# A nanobody against a Fido domain-containing protein

The starting design is a 118-residue nanobody that rests against a largely helical surface of its target, a Fido domain-containing protein.

Target sequence: MPTREVIYLELDDVLAIACEVLQLETDEILRVTDLGLADSAVARPRAGFGDEEFYPTIEAKAASLLFGLARNHAFIDGNKRIAVLATLQYLNSNGLDLDLAPVADAFRTVIRVASGDLPLEELTAWIRGRLRTLGSS

Starting design: ELQLVESGGGLVQAGGSLTVSCAASGFVFEFFAMGWSRQAPGKERELVAYITISGSTYYEDTVKGRFTISRDNAKNTLYLQMNSLKPEDTAMYYCARLRMRNFKPGYWGQGTQVTVSG

Residues are numbered sequentially along each chain, not by an antibody scheme. The binder's CDR1 lies on a hydrophobic patch around target Leu88, CDR2 gathers around target Glu20, and CDR3 reaches target Asp13, Asp97 and the C-terminal tail. Every structure and outcome here is a computational prediction, not a laboratory measurement.

Each trial mutates the working design, the best so far, and is judged against it.

## CDR3, target Asp97 and the tail

Problem 1. What does the binder mutation Tyr107Asn do in CDR3?

Solution. It is predicted to be harmful. Tyr107 lies against target Gly135, and the smaller asparagine probably cannot cover the tail as a flat ring does. The variant has no reliable pose, so its contacts are unknown.

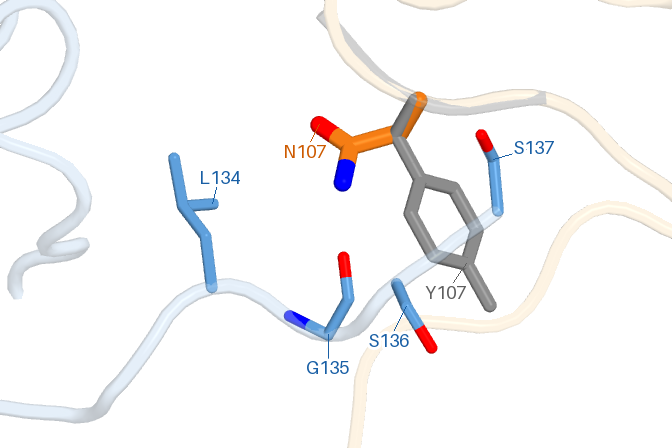
Tyr107Asn laid onto the earlier pose, with the old side chain gray, the new one orange, and target Leu134 to Ser137 blue. Dashes in these pictures mark polar contacts in a single prediction; the description keeps to bonds found in a majority of the models.

Problem 2. How does Arg97Phe, also in CDR3, fare?

Solution. This mutation is predicted to be very harmful. Binder Arg97 forms a salt bridge with Asp97 on a target strand. Phenylalanine cannot be placed with confidence, but it has no charge to offer that carboxylate.

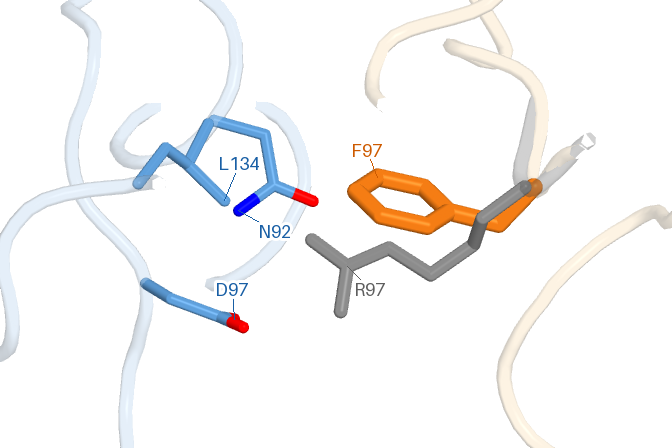
Arg97Phe overlaid on the earlier pose, near target Asn92, Asp97 and Leu134.

Problem 3. What about Arg97Leu?

Solution. Leucine is predicted to be harmful, and its placement is uncertain. Aromatic and aliphatic replacements both lose ground, which suggests that the charge pairing with target Asp97 matters.

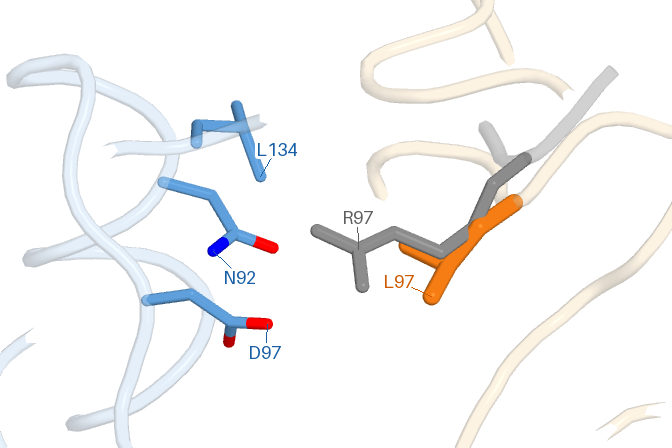
Arg97Leu beside target Asn92, Asp97 and Leu134.

## CDR1 and its neighbouring loops

Problem 4. What follows from combining Phe31Val in CDR1 with Tyr107His?

Solution. The pair is predicted to be harmful. Binder Phe31 nestles among target Val84, Leu85, Leu88, Leu100 and Phe107. Valine may underfill this patch, and histidine may cover target Gly135 less well. No dependable pose emerges, and the two effects cannot be separated.

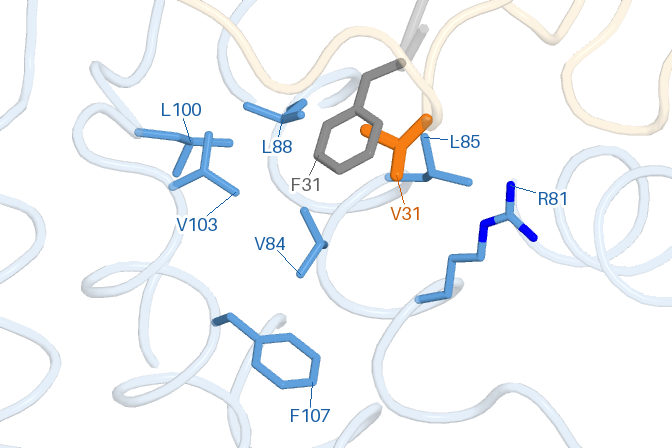
Phe31Val among target Val84, Leu85, Leu88, Leu100 and Phe107.

Problem 5. How does Phe31Tyr compare with the working design?

Solution. It is predicted to be harmful. Tyrosine keeps the ring but adds a hydroxyl, which plausibly lacks a partner in this nonpolar patch. Its contacts remain unresolved.

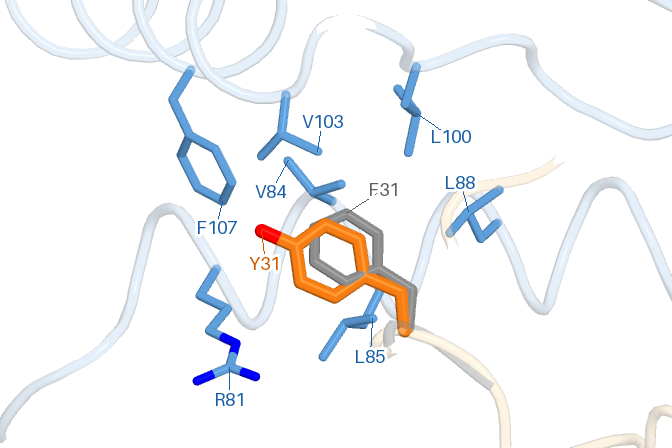
Phe31Tyr overlaid on the earlier pose, near target Leu85, Leu88 and Phe107.

Problem 6. What happens with Val28Phe in CDR1 plus Thr52Arg in CDR2?

Solution. Together they are predicted to be harmful. Val28 touches target Leu100 and Val103, while Thr52 hydrogen-bonds to target Glu20. Either larger replacement might crowd its site, but the pose is uncertain and neither can be singled out.

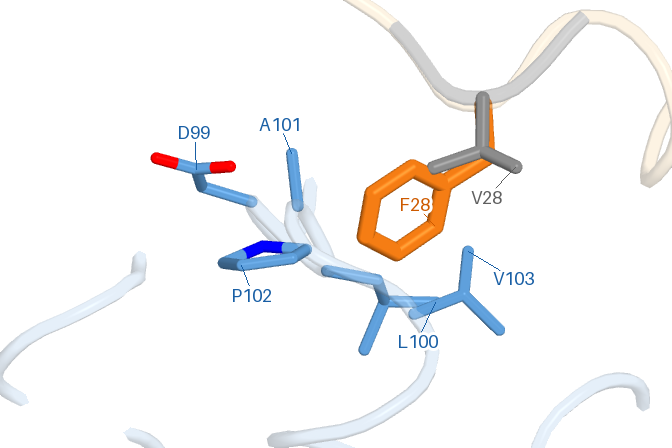
Val28Phe overlaid on the earlier pose, near target Leu100 and Val103.

Problem 7. What is the effect of Ile53Trp in CDR2?

Solution. Tryptophan is predicted to be very harmful. Ile53 rests against Glu20 on a target helix. The bulky indole may not fit there, although no trustworthy pose confirms a clash.

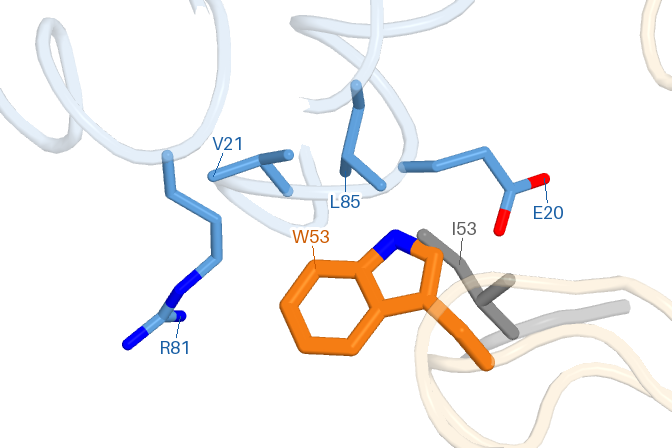
Ile53Trp near target Glu20, Val21, Arg81 and Leu85.

Problem 8. How does Phe32Gln in CDR1 turn out?

Solution. It is predicted to be harmful. Phe32 leans on target Leu88, and a flexible, polar glutamine is probably a poorer partner for leucine. Where it settles is unclear.

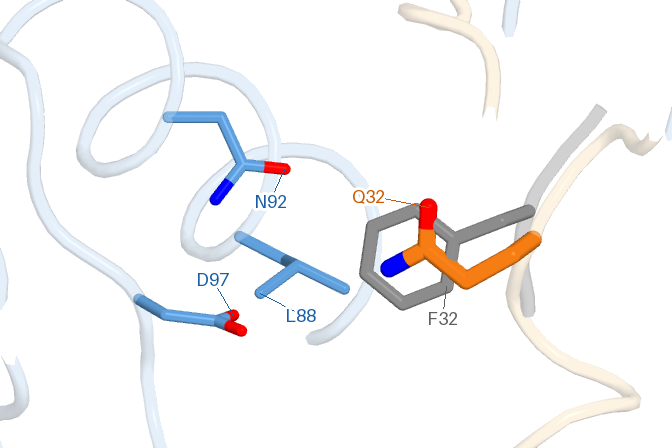
Phe32Gln near target Leu88, Asn92 and Asp97.

Problem 9. What does Ile53Asn do?

Solution. Asparagine is predicted to be very harmful. Isoleucine's contact with target Glu20 gives way to an uncertain arrangement. Taken with tryptophan, this suggests a preference for a medium-sized hydrophobic side chain.

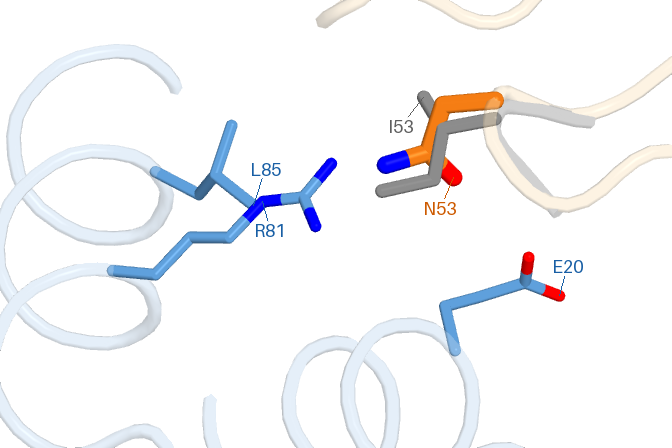
Ile53Asn overlaid on the earlier pose, near target Glu20, Arg81 and Leu85.

Problem 10. How do Arg97His and Tyr107Gln fare together in CDR3?

Solution. The combination is predicted to be very harmful, and neither residue is reliably placed. Histidine, short and mostly neutral, is unlikely to keep the salt bridge to target Asp97, while glutamine lacks the ring that meets target Gly135. Either loss could contribute.

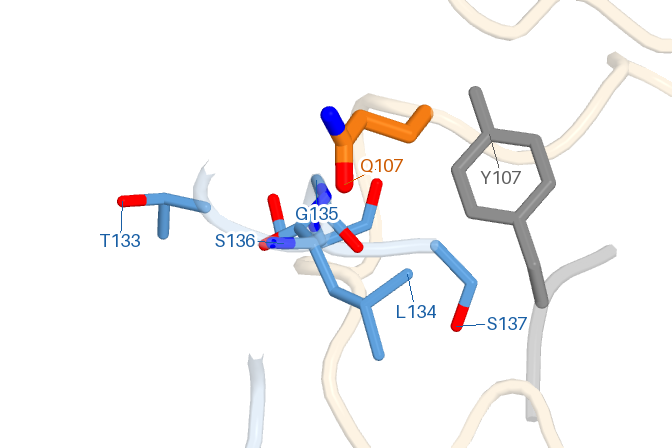
Tyr107Gln overlaid on the earlier pose, beside target Thr133 to Ser137.

Problem 11. What comes of Phe32Tyr in CDR1?

Solution. It is predicted to be helpful. Position 32 trades its contact with target Leu88 for a hydrogen bond to target Asp97, and binder Arg101 stops packing against target Asp13. A ring with a hydroxyl seems to suit this border between nonpolar and polar surface. Tyr32 joins the working design as its first change.

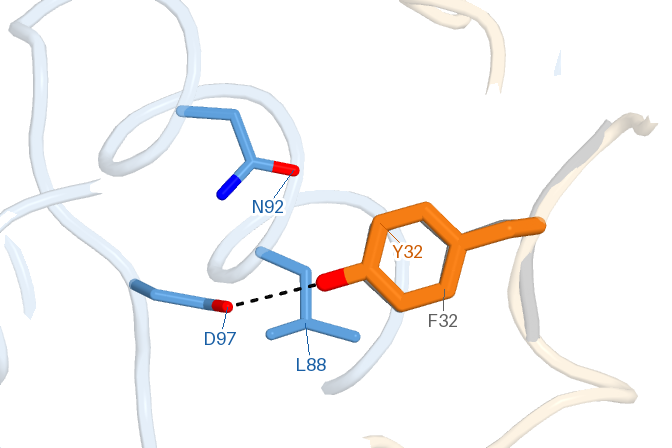
Phe32Tyr near target Leu88, Asn92 and Asp97.

## CDR2 around target Glu20

Problem 12. With Tyr32 in place, what does Thr52His do?

Solution. Histidine is predicted to be very harmful. Thr52 both touches and hydrogen-bonds to target Glu20. The new geometry is undetermined, but an imidazole may be too large to reproduce that close fit.

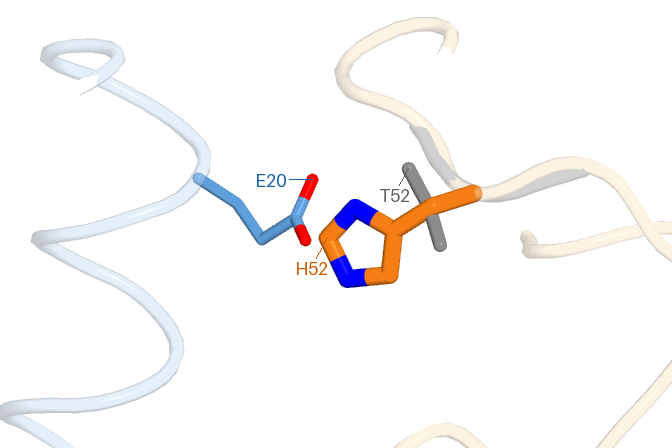
Thr52His overlaid on the earlier pose, beside target Glu20.

Problem 13. And Thr52Ser?

Solution. This is predicted to be harmful, with no firm pose. Serine keeps a hydroxyl for target Glu20 but lacks threonine's methyl group, which may supply packing or orient the hydrogen bond.

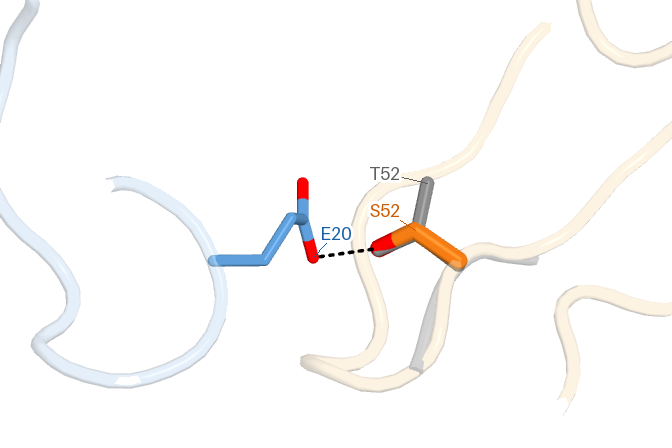
Thr52Ser beside target Glu20.

Problem 14. How does the design respond to Ser54Lys?

Solution. The mutation is predicted to be very harmful. Ser54 holds target Glu20 through both backbone and side-chain hydrogen bonds. Lysine, whose position is unresolved, offers a complementary charge but probably cannot replace that short-range grip.

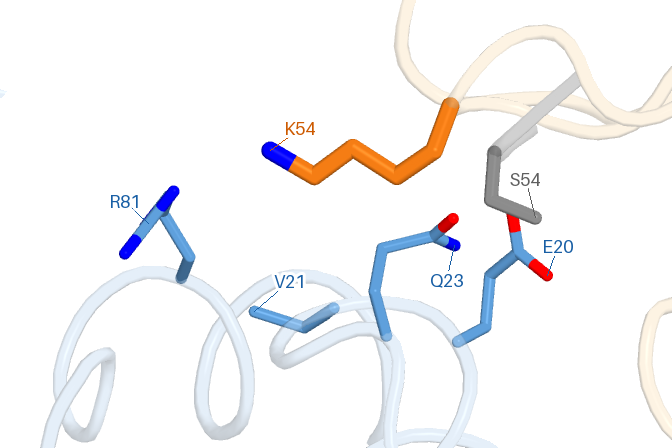
Ser54Lys near target Glu20, Val21, Gln23 and Arg81.

Problem 15. What does Thr52Arg do as a single mutation?

Solution. It is predicted to be very harmful, and yields no dependable pose. As with histidine, the likely cost is losing a compact hydrogen-bond donor beside target Glu20, which positive charge does not repay.

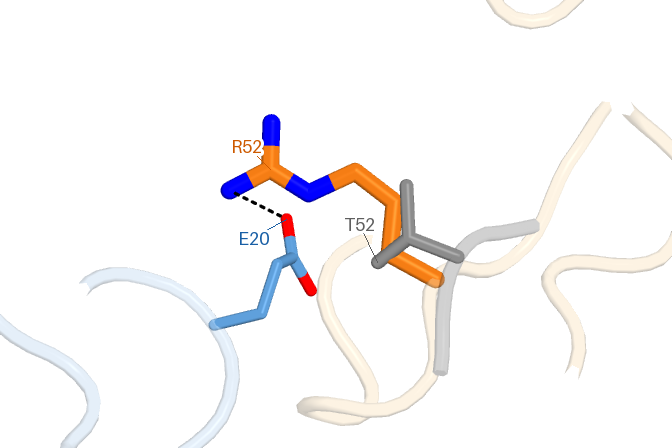
Thr52Arg beside target Glu20.

Problem 16. What does Ser56Arg do, further along CDR2?

Solution. It is predicted to be very helpful. Ser56 has no consistent contact, whereas Arg56 forms salt bridges with target Glu20 and Glu25 and hydrogen-bonds to the backbone of target Leu24. Arginine apparently reaches these acids without displacing the residues already holding Glu20. Elsewhere, binder Val28 loses contact with target Leu100, and binder Phe31 with target Val84. The working design takes on Arg56.

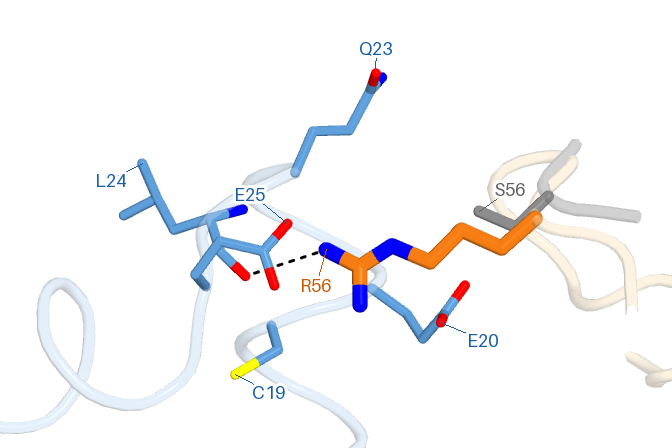
Ser56Arg near target Glu20, Leu24 and Glu25.

## The CDR3 flank and the hydrophobic patch

Problem 17. What results from Arg99Ile with Gly106Asp in CDR3?

Solution. The pair is predicted to be very helpful. Neither original residue touches the target steadily, but Ile99 meets target Asn92 and Asp106 lies against target Leu134. Binder Met100 gains contact with target Ala16 and a backbone hydrogen bond to target Gln89, while binder Ile53 stops packing against target Glu20. The loop may be settling closer, though neither mutation can take sole credit. Both carry forward.

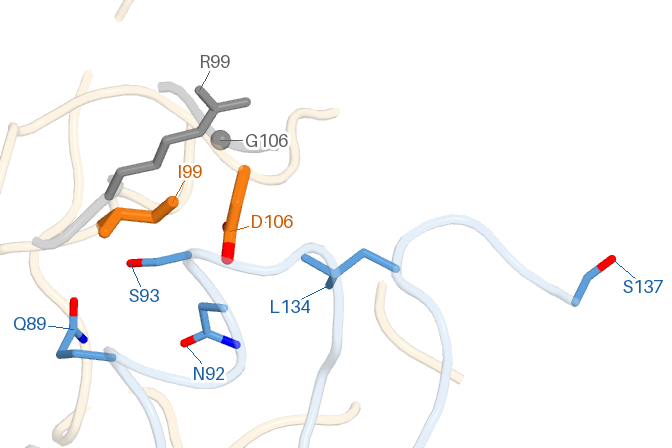
Arg99Ile and Gly106Asp near target Gln89, Asn92 and Leu134.

Problem 18. How does Phe31Ile in CDR1 fare?

Solution. Isoleucine is predicted to be very harmful. It keeps the contacts with target Leu85 and Leu88 but loses target Leu100 and Phe107, suggesting that the ring's reach matters as well as its hydrophobicity. Binder Ile53 also regains packing against target Glu20 but loses its backbone hydrogen bond to it. Phe31 stays.

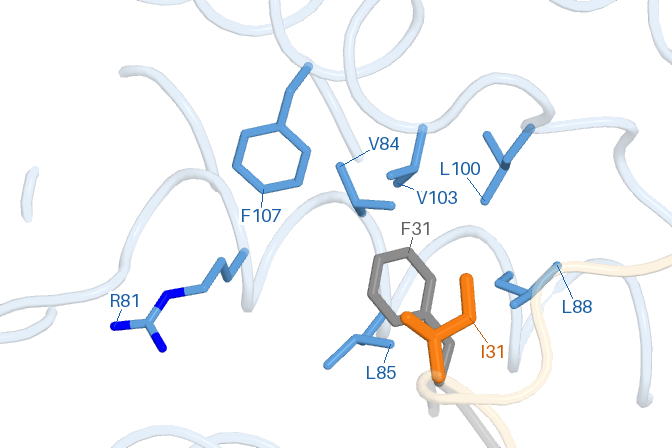
Phe31Ile among target Leu85, Leu88, Leu100 and Phe107.

## The whole interface

The best design carries Phe32Tyr, Ser56Arg, Arg99Ile and Gly106Asp. It ranks far above the start, and its interface is predicted with confidence.

Final design: ELQLVESGGGLVQAGGSLTVSCAASGFVFEFYAMGWSRQAPGKERELVAYITISGRTYYEDTVKGRFTISRDNAKNTLYLQMNSLKPEDTAMYYCARLIMRNFKPDYWGQGTQVTVSG

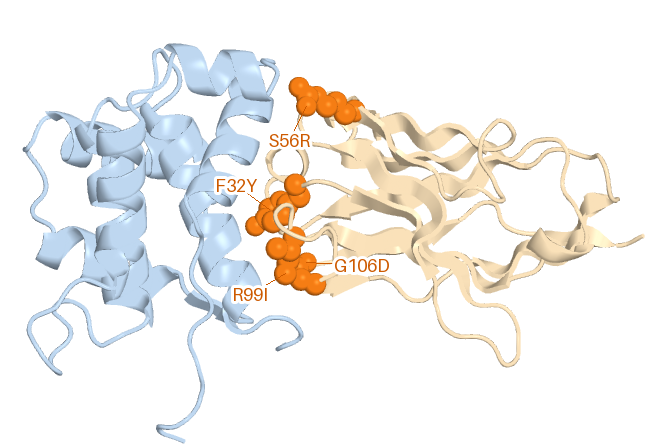
The final complex, with the target pale blue, the binder pale orange, and side chains that differ from the start as orange spheres.

In CDR1, the predictions favor phenylalanine at binder position 31, spanning the hydrophobic patch with Val28 alongside. At 32 they favor tyrosine, which in the final model touches target Leu88 and hydrogen-bonds to target Asn92 rather than Asp97.

In CDR2, they favor Thr52, Ile53 and Ser54 as a close-fitting set of hydrogen-bond partners for target Glu20, with a long, positive Arg56 reaching target Glu20 and Glu25.

In CDR3, they favor binder Arg97 opposite target Asp97, and Ile99 together with Asp106. Binder Met100 against the helix at target Ala16, and binder Arg101 paired with target Asp13, complete the interface, though neither is varied. Tyr107 is preferred in the early trials, but has no steady contact in the final model.

The predictions weigh against shrinking Phe31 or adding a hydroxyl to it, removing the ring at 32, neutralizing Arg97, making 53 bulky or polar, trimming Thr52, and putting large side chains at 52 or 54, even when their charge complements the target.